Mutations in a minibinder designed against phosphoglycerate mutase

The target was 2,3-bisphosphoglycerate-dependent phosphoglycerate mutase from Rhodobacterales, with the sequence: MKRIVLIRHAKSSWSDPEAEDVGRPLNKRGRLAASLMGAWLDEMDLVPDAVWLSPAERTVQTWTRMRAVSGGPEGEVHKALYMADPNTMLSILRASGKAETIAIIGHQPGMSAMARKLSDGKMSTSVARALTHYPTGGVAVLEADVKKAAEIEYKSCAFTHFVIPKDLV

The starting design was a 76-residue minibinder: NSSNKPITDEQMAIILEDILDNPELYEFVVRHVKIGPNSPYPEYTPEEADEIAKQLPPMQRILFKKVLQYIKQKKQ

Computed backbone of the complex, before any changes:
Amino acid sequence: MKRIVLIRHAKSSWSDPEAEDVGRPLNKRGRLAASLMGAWLDEMDLVPDAVWLSPAERTVQTWTRMRAVSGGPEGEVHKALYMADPNTMLSILRASGKAETIAIIGHQPGMSAMARKLSDGKMSTSVARALTHYPTGGVAVLEADVKKAAEIEYKSCAFTHFVIPKDLV
Amino acid sequence: NSSNKPITDEQMAIILEDILDNPELYEFVVRHVKIGPNSPYPEYTPEEADEIAKQLPPMQRILFKKVLQYIKQKKQ
């Protein structure tokens, strides 16, 4: 069984008009939210053993703050994850080797699209509606009943958790 | 749920920075931890730490307990 954790980066700062989008850091609310997201992963026993990051500073900082609380690997930046579509994310999940719990930290609208495409369709109406929004700091967890990451397929994953920072305060 | 790995100085610096961004949580930590070279307080038992932590929202309890764990590590 493989566990998939889809994370939208925490809230970022808009305060520096000279910064390129890729370089925008987390704001204060985003930093605390990321720490609480890490606490949640630790409490739920969902700490990933493989973490894929978009090159955006806000995704890197999200994991840095989460990892300080939860532990786990440093994470690997993959250039293709910047504003990635589901097909790109699927390829990266499938390349995750022997990892049992695989996280991607990325962006909307890709996060909600990926969660929907992986789902076996058995999620509740309220969860499905929540995934449409998928706010900053949102965490979706799915399970694939496969032995190898390369076997992960669309429409086959059980949706097990969805949490947002508002639920963690 | 509970981590068996030690908390590094770098990890604690991040946690404390994020705690400082929440004044109510920061004041709570300072009141109950009394960090300092001459702190007279004994370690809390797990039961005492849990009871004190119940005054916080659930995920903030985890941050508080990480601070307690780090202090225990530093009493080498």

The site was mostly helical. It comprised a nonpolar patch (target L32, L36, A39, W40, A68 and V69), basic residues (K28, R31 and R65) and acidic residues (D42, E43 and D45). The binder met it mainly with helices 1 and 4, and served as the first lead. All structures and outcomes were computed, and none was confirmed by experiment.

The first mutant, M to E at position 59 in binder helix 4, was inferior by the score. M59 had rested against target L36, A39, W40, E43 and L168, whereas the glutamate reached only L32. Helix 1 also rearranged its contacts, gaining some with target R31, T64 and R67 and losing others with L32, S35 and V69. A charge was probably ill suited to this largely nonpolar surface beside E43.

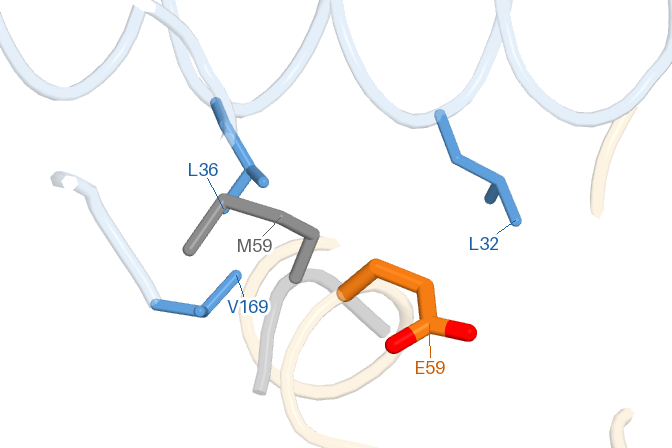
M to E at position 59 near target L32, L36 and V169, with the old binder laid onto the new pose, the old side chain gray, the new one orange and target residues blue. Throughout, dashed lines are the polar contacts of just the one model drawn; the text follows the consensus of the predictions, so the two can differ.

With N to H at position 1, the binder's N-terminus, predicted affinity was essentially unchanged. The asparagine had only grazed target D42 and D45. Histidine did the same and also brushed E43, apparently too lightly to matter.

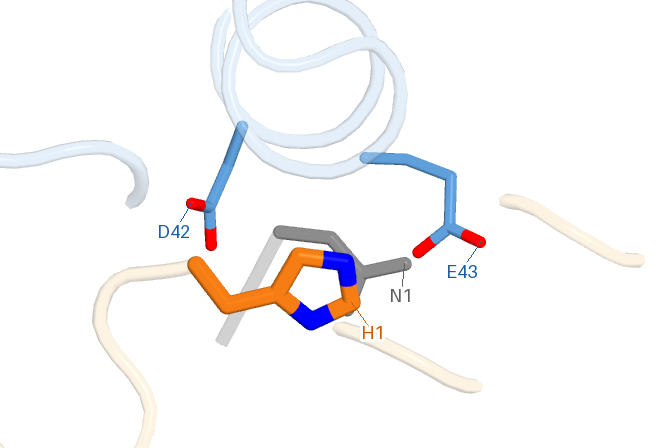
N to H at position 1, beside target D42 and E43.

Changing N to Q at position 22, in the loop after helix 1, left the modelled interface about as good as before. Both amides lay against target L32, suggesting room for the extra methylene but no benefit from it.

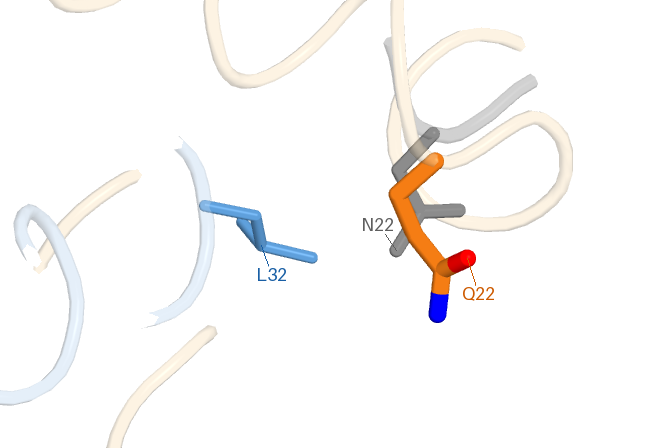
N to Q at position 22, with target L32.

The modelled interaction got weaker with I to T at position 14 in helix 1. Threonine still touched target R65 and A68, as isoleucine had. Being smaller and more polar, it probably covered the alanine and the aliphatic stem of the arginine less well.

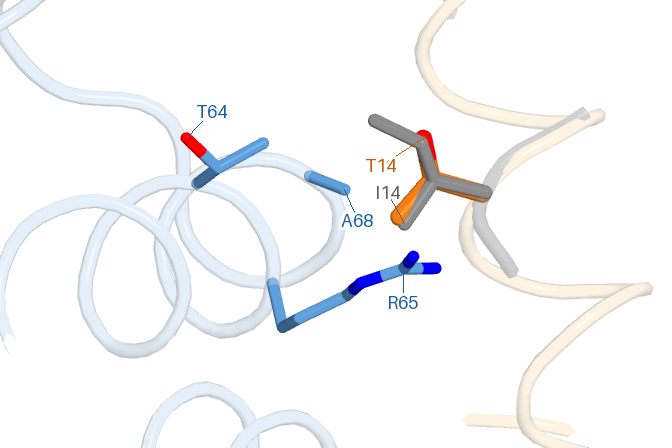
I to T at position 14, near target T64, R65 and A68.

K to W at position 66 in helix 4 made the modelled interface deteriorate sharply. The lysine had formed a salt bridge with target D42, donated a hydrogen bond to the backbone of V69 and packed against that valine. The mutant could not be placed reliably on the target, plausibly because a bulky, neutral ring could not replace a charged amine on a flexible chain.

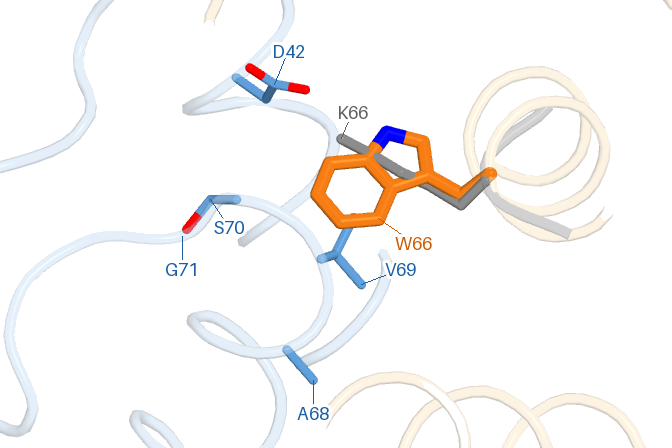
K to W at position 66, laid onto the earlier design's pose near target D42, A68, V69 and S70.

For I to E at position 14, predicted affinity was much lower. No dependable binding arrangement emerged, although target R65 might have offered a salt bridge. Together with the threonine result, this suggested that nonpolar contact with R65 and A68 mattered more here than a complementary charge.

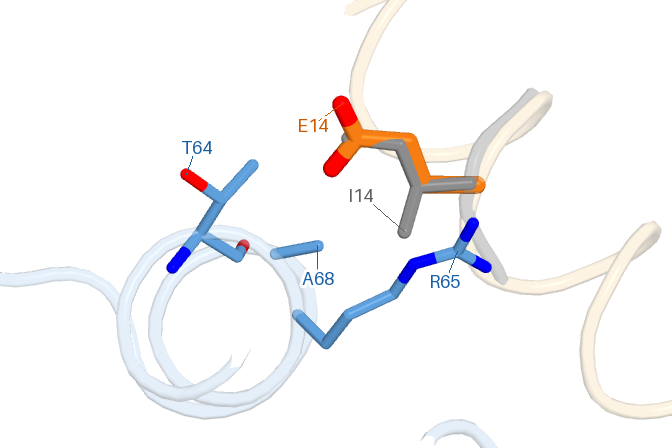
I to E at position 14, with target T64, R65 and A68.

The mutant with L to N at position 63 in helix 4 was far inferior by the score. Leucine had sat against target S35, L36 and V69, and without it the binder's placement became uncertain. A shorter, polar amide would probably fill this space poorly and be costly to bury.

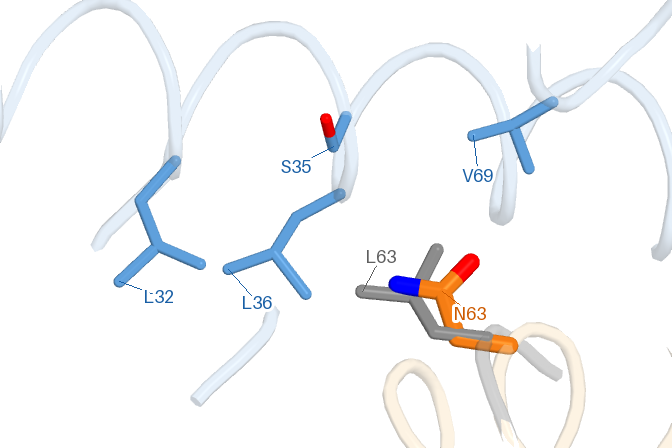
L to N at position 63, among target L32, S35, L36 and V69.

After D to W at position 18 in helix 1, the modelled interaction got much weaker. The aspartate had packed against target R31 and S35, hydrogen-bonded to S35 and formed a salt bridge with R65. Tryptophan gave no credible complex, presumably because it removed the carboxylate and crowded a polar site.

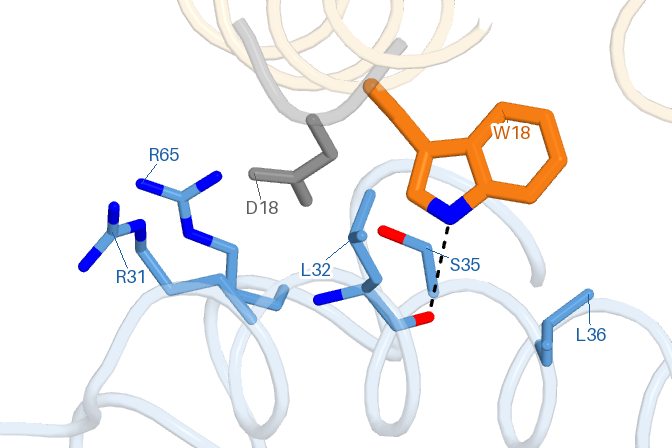
D to W at position 18, near target R31, S35 and R65.

Predicted affinity was also far lower with K to L at position 66, and the binding geometry was left unresolved. Leucine is nonpolar like the stem of lysine but cannot make its bonds to target D42 or the V69 backbone. Its failure suggested that the bulk of tryptophan had not been the only problem.

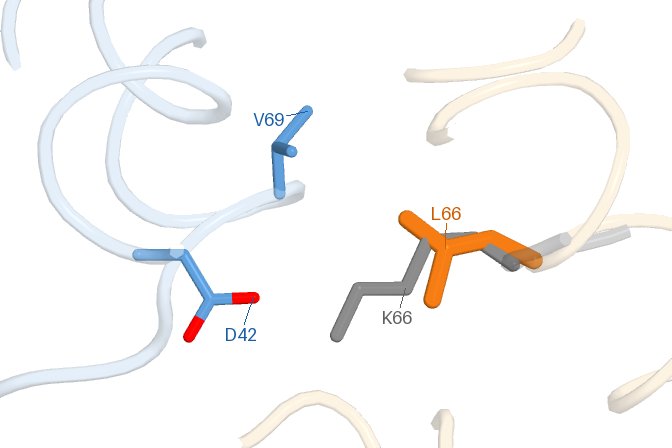
K to L at position 66, beside target D42 and V69.

The modelled interface deteriorated with I to V at position 15 in helix 1. Isoleucine had spanned target A68 and V69, while valine retained only A68. The missing carbon seemed necessary to reach across this nonpolar patch.

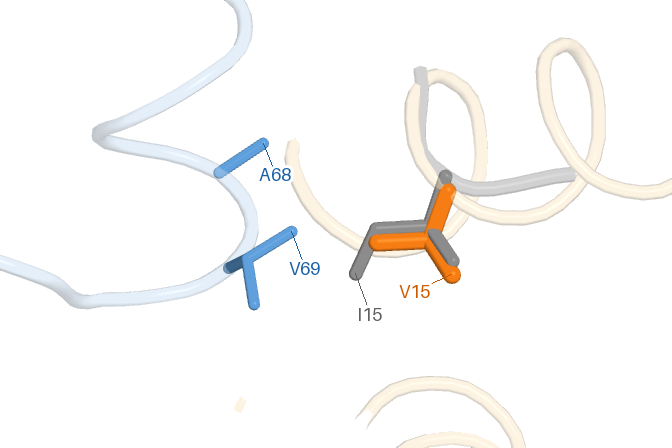
I to V at position 15, with target A68 and V69.

K to M at position 66 was inferior by the score, though less so than tryptophan or leucine. Methionine kept the packing on target V69 but lost the D42 salt bridge and the backbone hydrogen bond. Binder Q11 gained a hydrogen bond to the backbone of target A68, and binder I62 lost contact with target E43. An unbranched, lysine-like shape apparently preserved the pose without making up for the amine.

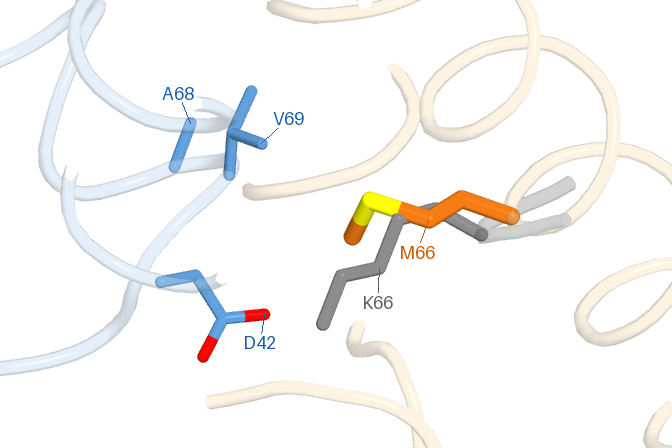
K to M at position 66, near target D42, A68 and V69.

E to M at position 17 in helix 1 made no appreciable difference to predicted affinity. The glutamate's salt bridge with target R65 gave way to a glancing contact. That bridge seemed dispensable, perhaps because binder D18 paired with the same arginine.

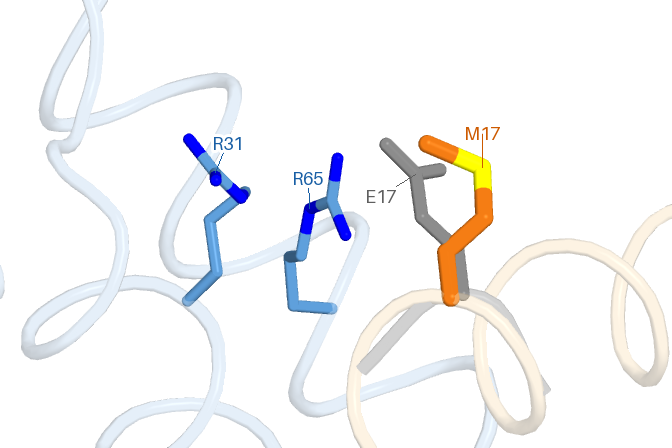
E to M at position 17, with target R31 and R65.

With D to K at position 18, the modelled interaction got far weaker. As with tryptophan, no trustworthy pose was found. Lysine removed the carboxylate that had engaged target S35 and R65, and its positive charge was probably repelled by R31 and R65.

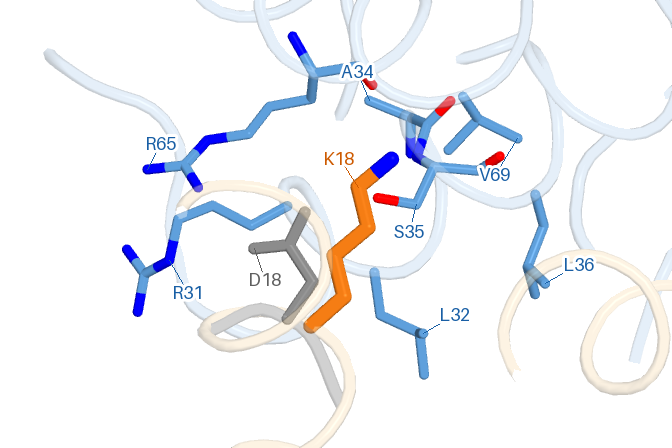
D to K at position 18, laid onto the earlier design's pose among target R31, S35 and R65.

Q to D at position 11 in helix 1 was superior by the score, and this mutant replaced the starting design as the current lead. Both residues packed against target A68, so the contacts did not explain the gain. Longer-range attraction to nearby target R67 was one possibility.

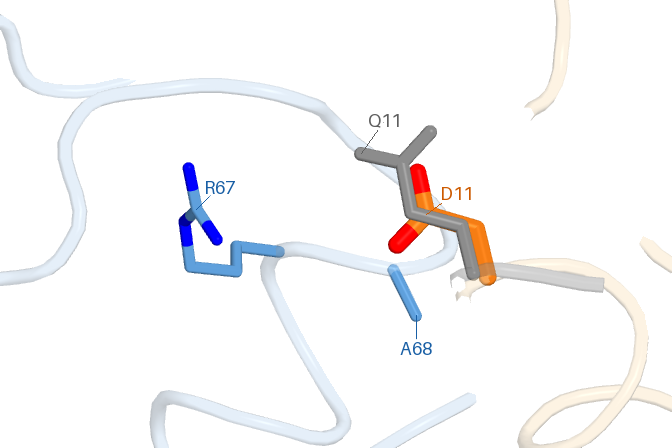
Q to D at position 11, beside target R67 and A68.

On this background, N to L at position 1 gave lower predicted affinity. In the current lead, the backbone of N1 hydrogen-bonded to target D45. Leucine lacked that bond and only skimmed D42 and E43, while binder L63 lost contact with target S35. A nonpolar side chain may have displaced the terminus from this acidic edge.

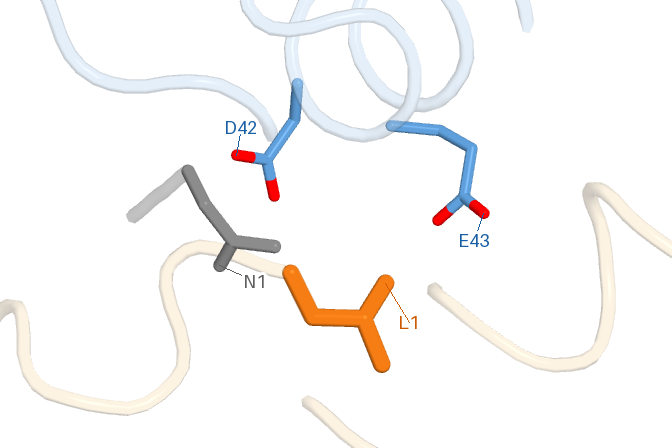
N to L at position 1 near target D42 and E43, with the old binder laid onto the new pose.

The modelled interface deteriorated severely with L to M at position 63. Although methionine is also hydrophobic, the mutant had no well-defined position on the target. Taken with the asparagine result, this implied that the space between target S35, L36 and V69 required the branched shape of leucine as well as its nonpolar character.

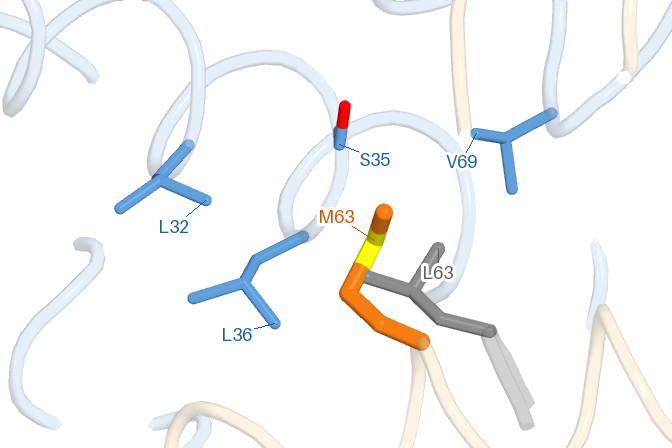
L to M at position 63, with target L32, S35, L36 and V69.

For D to S at position 21 in helix 1, predicted affinity was higher, and the mutation was carried forward with D11 in the current lead. Serine kept the aspartate's contact with target K28 but gave up its salt bridge with R31. The gain was not evident from these contacts, though removing a charge may have eased repulsion with binder E17 and D18.

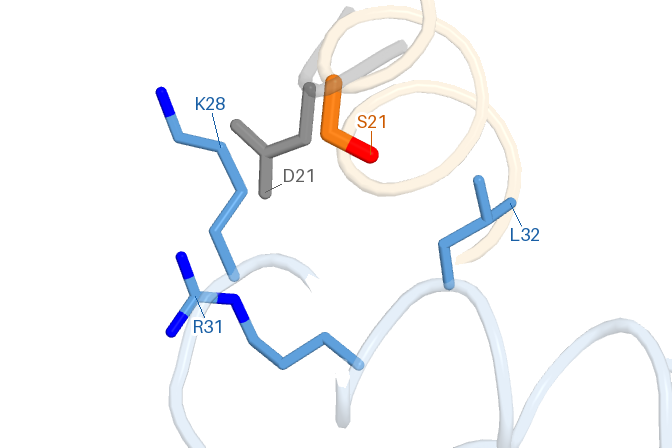
D to S at position 21, near target K28, R31 and L32.

The modelled interaction got weaker with Y in place of N at position 1, and the current lead was kept. N1 had lightly touched target D42 and D45, whereas tyrosine made no persistent contact. Neighbouring binder S2 lost its hydrogen bonds to target D42 and the V69 backbone. Like leucine, the more hydrophobic residue appeared to unsettle the terminus, which polar histidine had not done in the starting design.

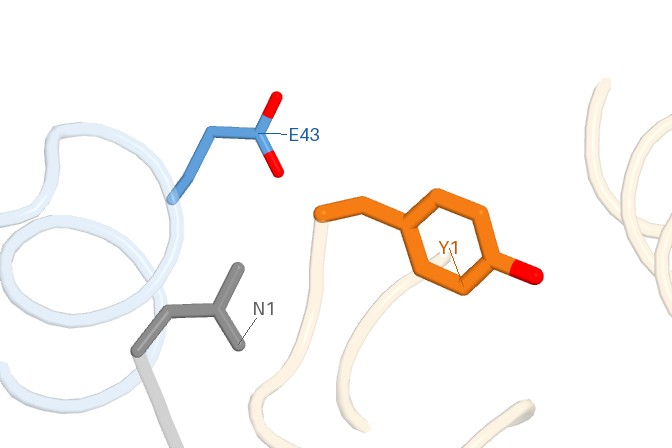
N to Y at position 1 near target E43, with the old binder laid onto the new pose.

The best design combined Q to D at position 11 with D to S at position 21. It was far superior to the start by the score, and its interface was predicted with confidence. Its sequence was: NSSNKPITDEDMAIILEDILSNPELYEFVVRHVKIGPNSPYPEYTPEEADEIAKQLPPMQRILFKKVLQYIKQKKQ

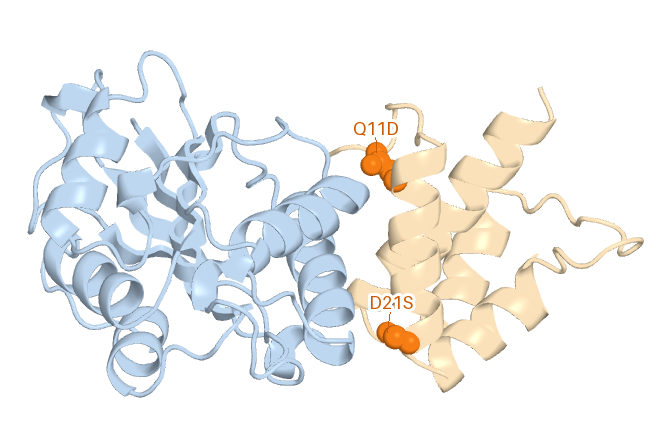
The final complex, with the target pale blue, the binder pale orange and the changed side chains, D11 and S21, as orange spheres.

Overall, the predictions favored a closely fitted nonpolar core: binder I14 and I15 over target A68, R65 and V69, M59 against target L36, A39 and W40, and L63 between target S35, L36 and V69. Polar or charged replacements at 14, 59 and 63, a shorter chain at 15 and even methionine at 63 were disfavored. They also favored two charged anchors, aspartate at 18 for target S35 and R65 and lysine at 66 for target D42 and the V69 backbone, where every replacement lowered predicted affinity.

The salt bridges at binder positions 17 and 21 were expendable, and position 22 accepted either amide. At the margins, the predictions favored aspartate at 11, serine at 21 and a polar residue at 1, avoiding leucine or tyrosine there, with binder S2 free to hydrogen-bond to target D42 and V69.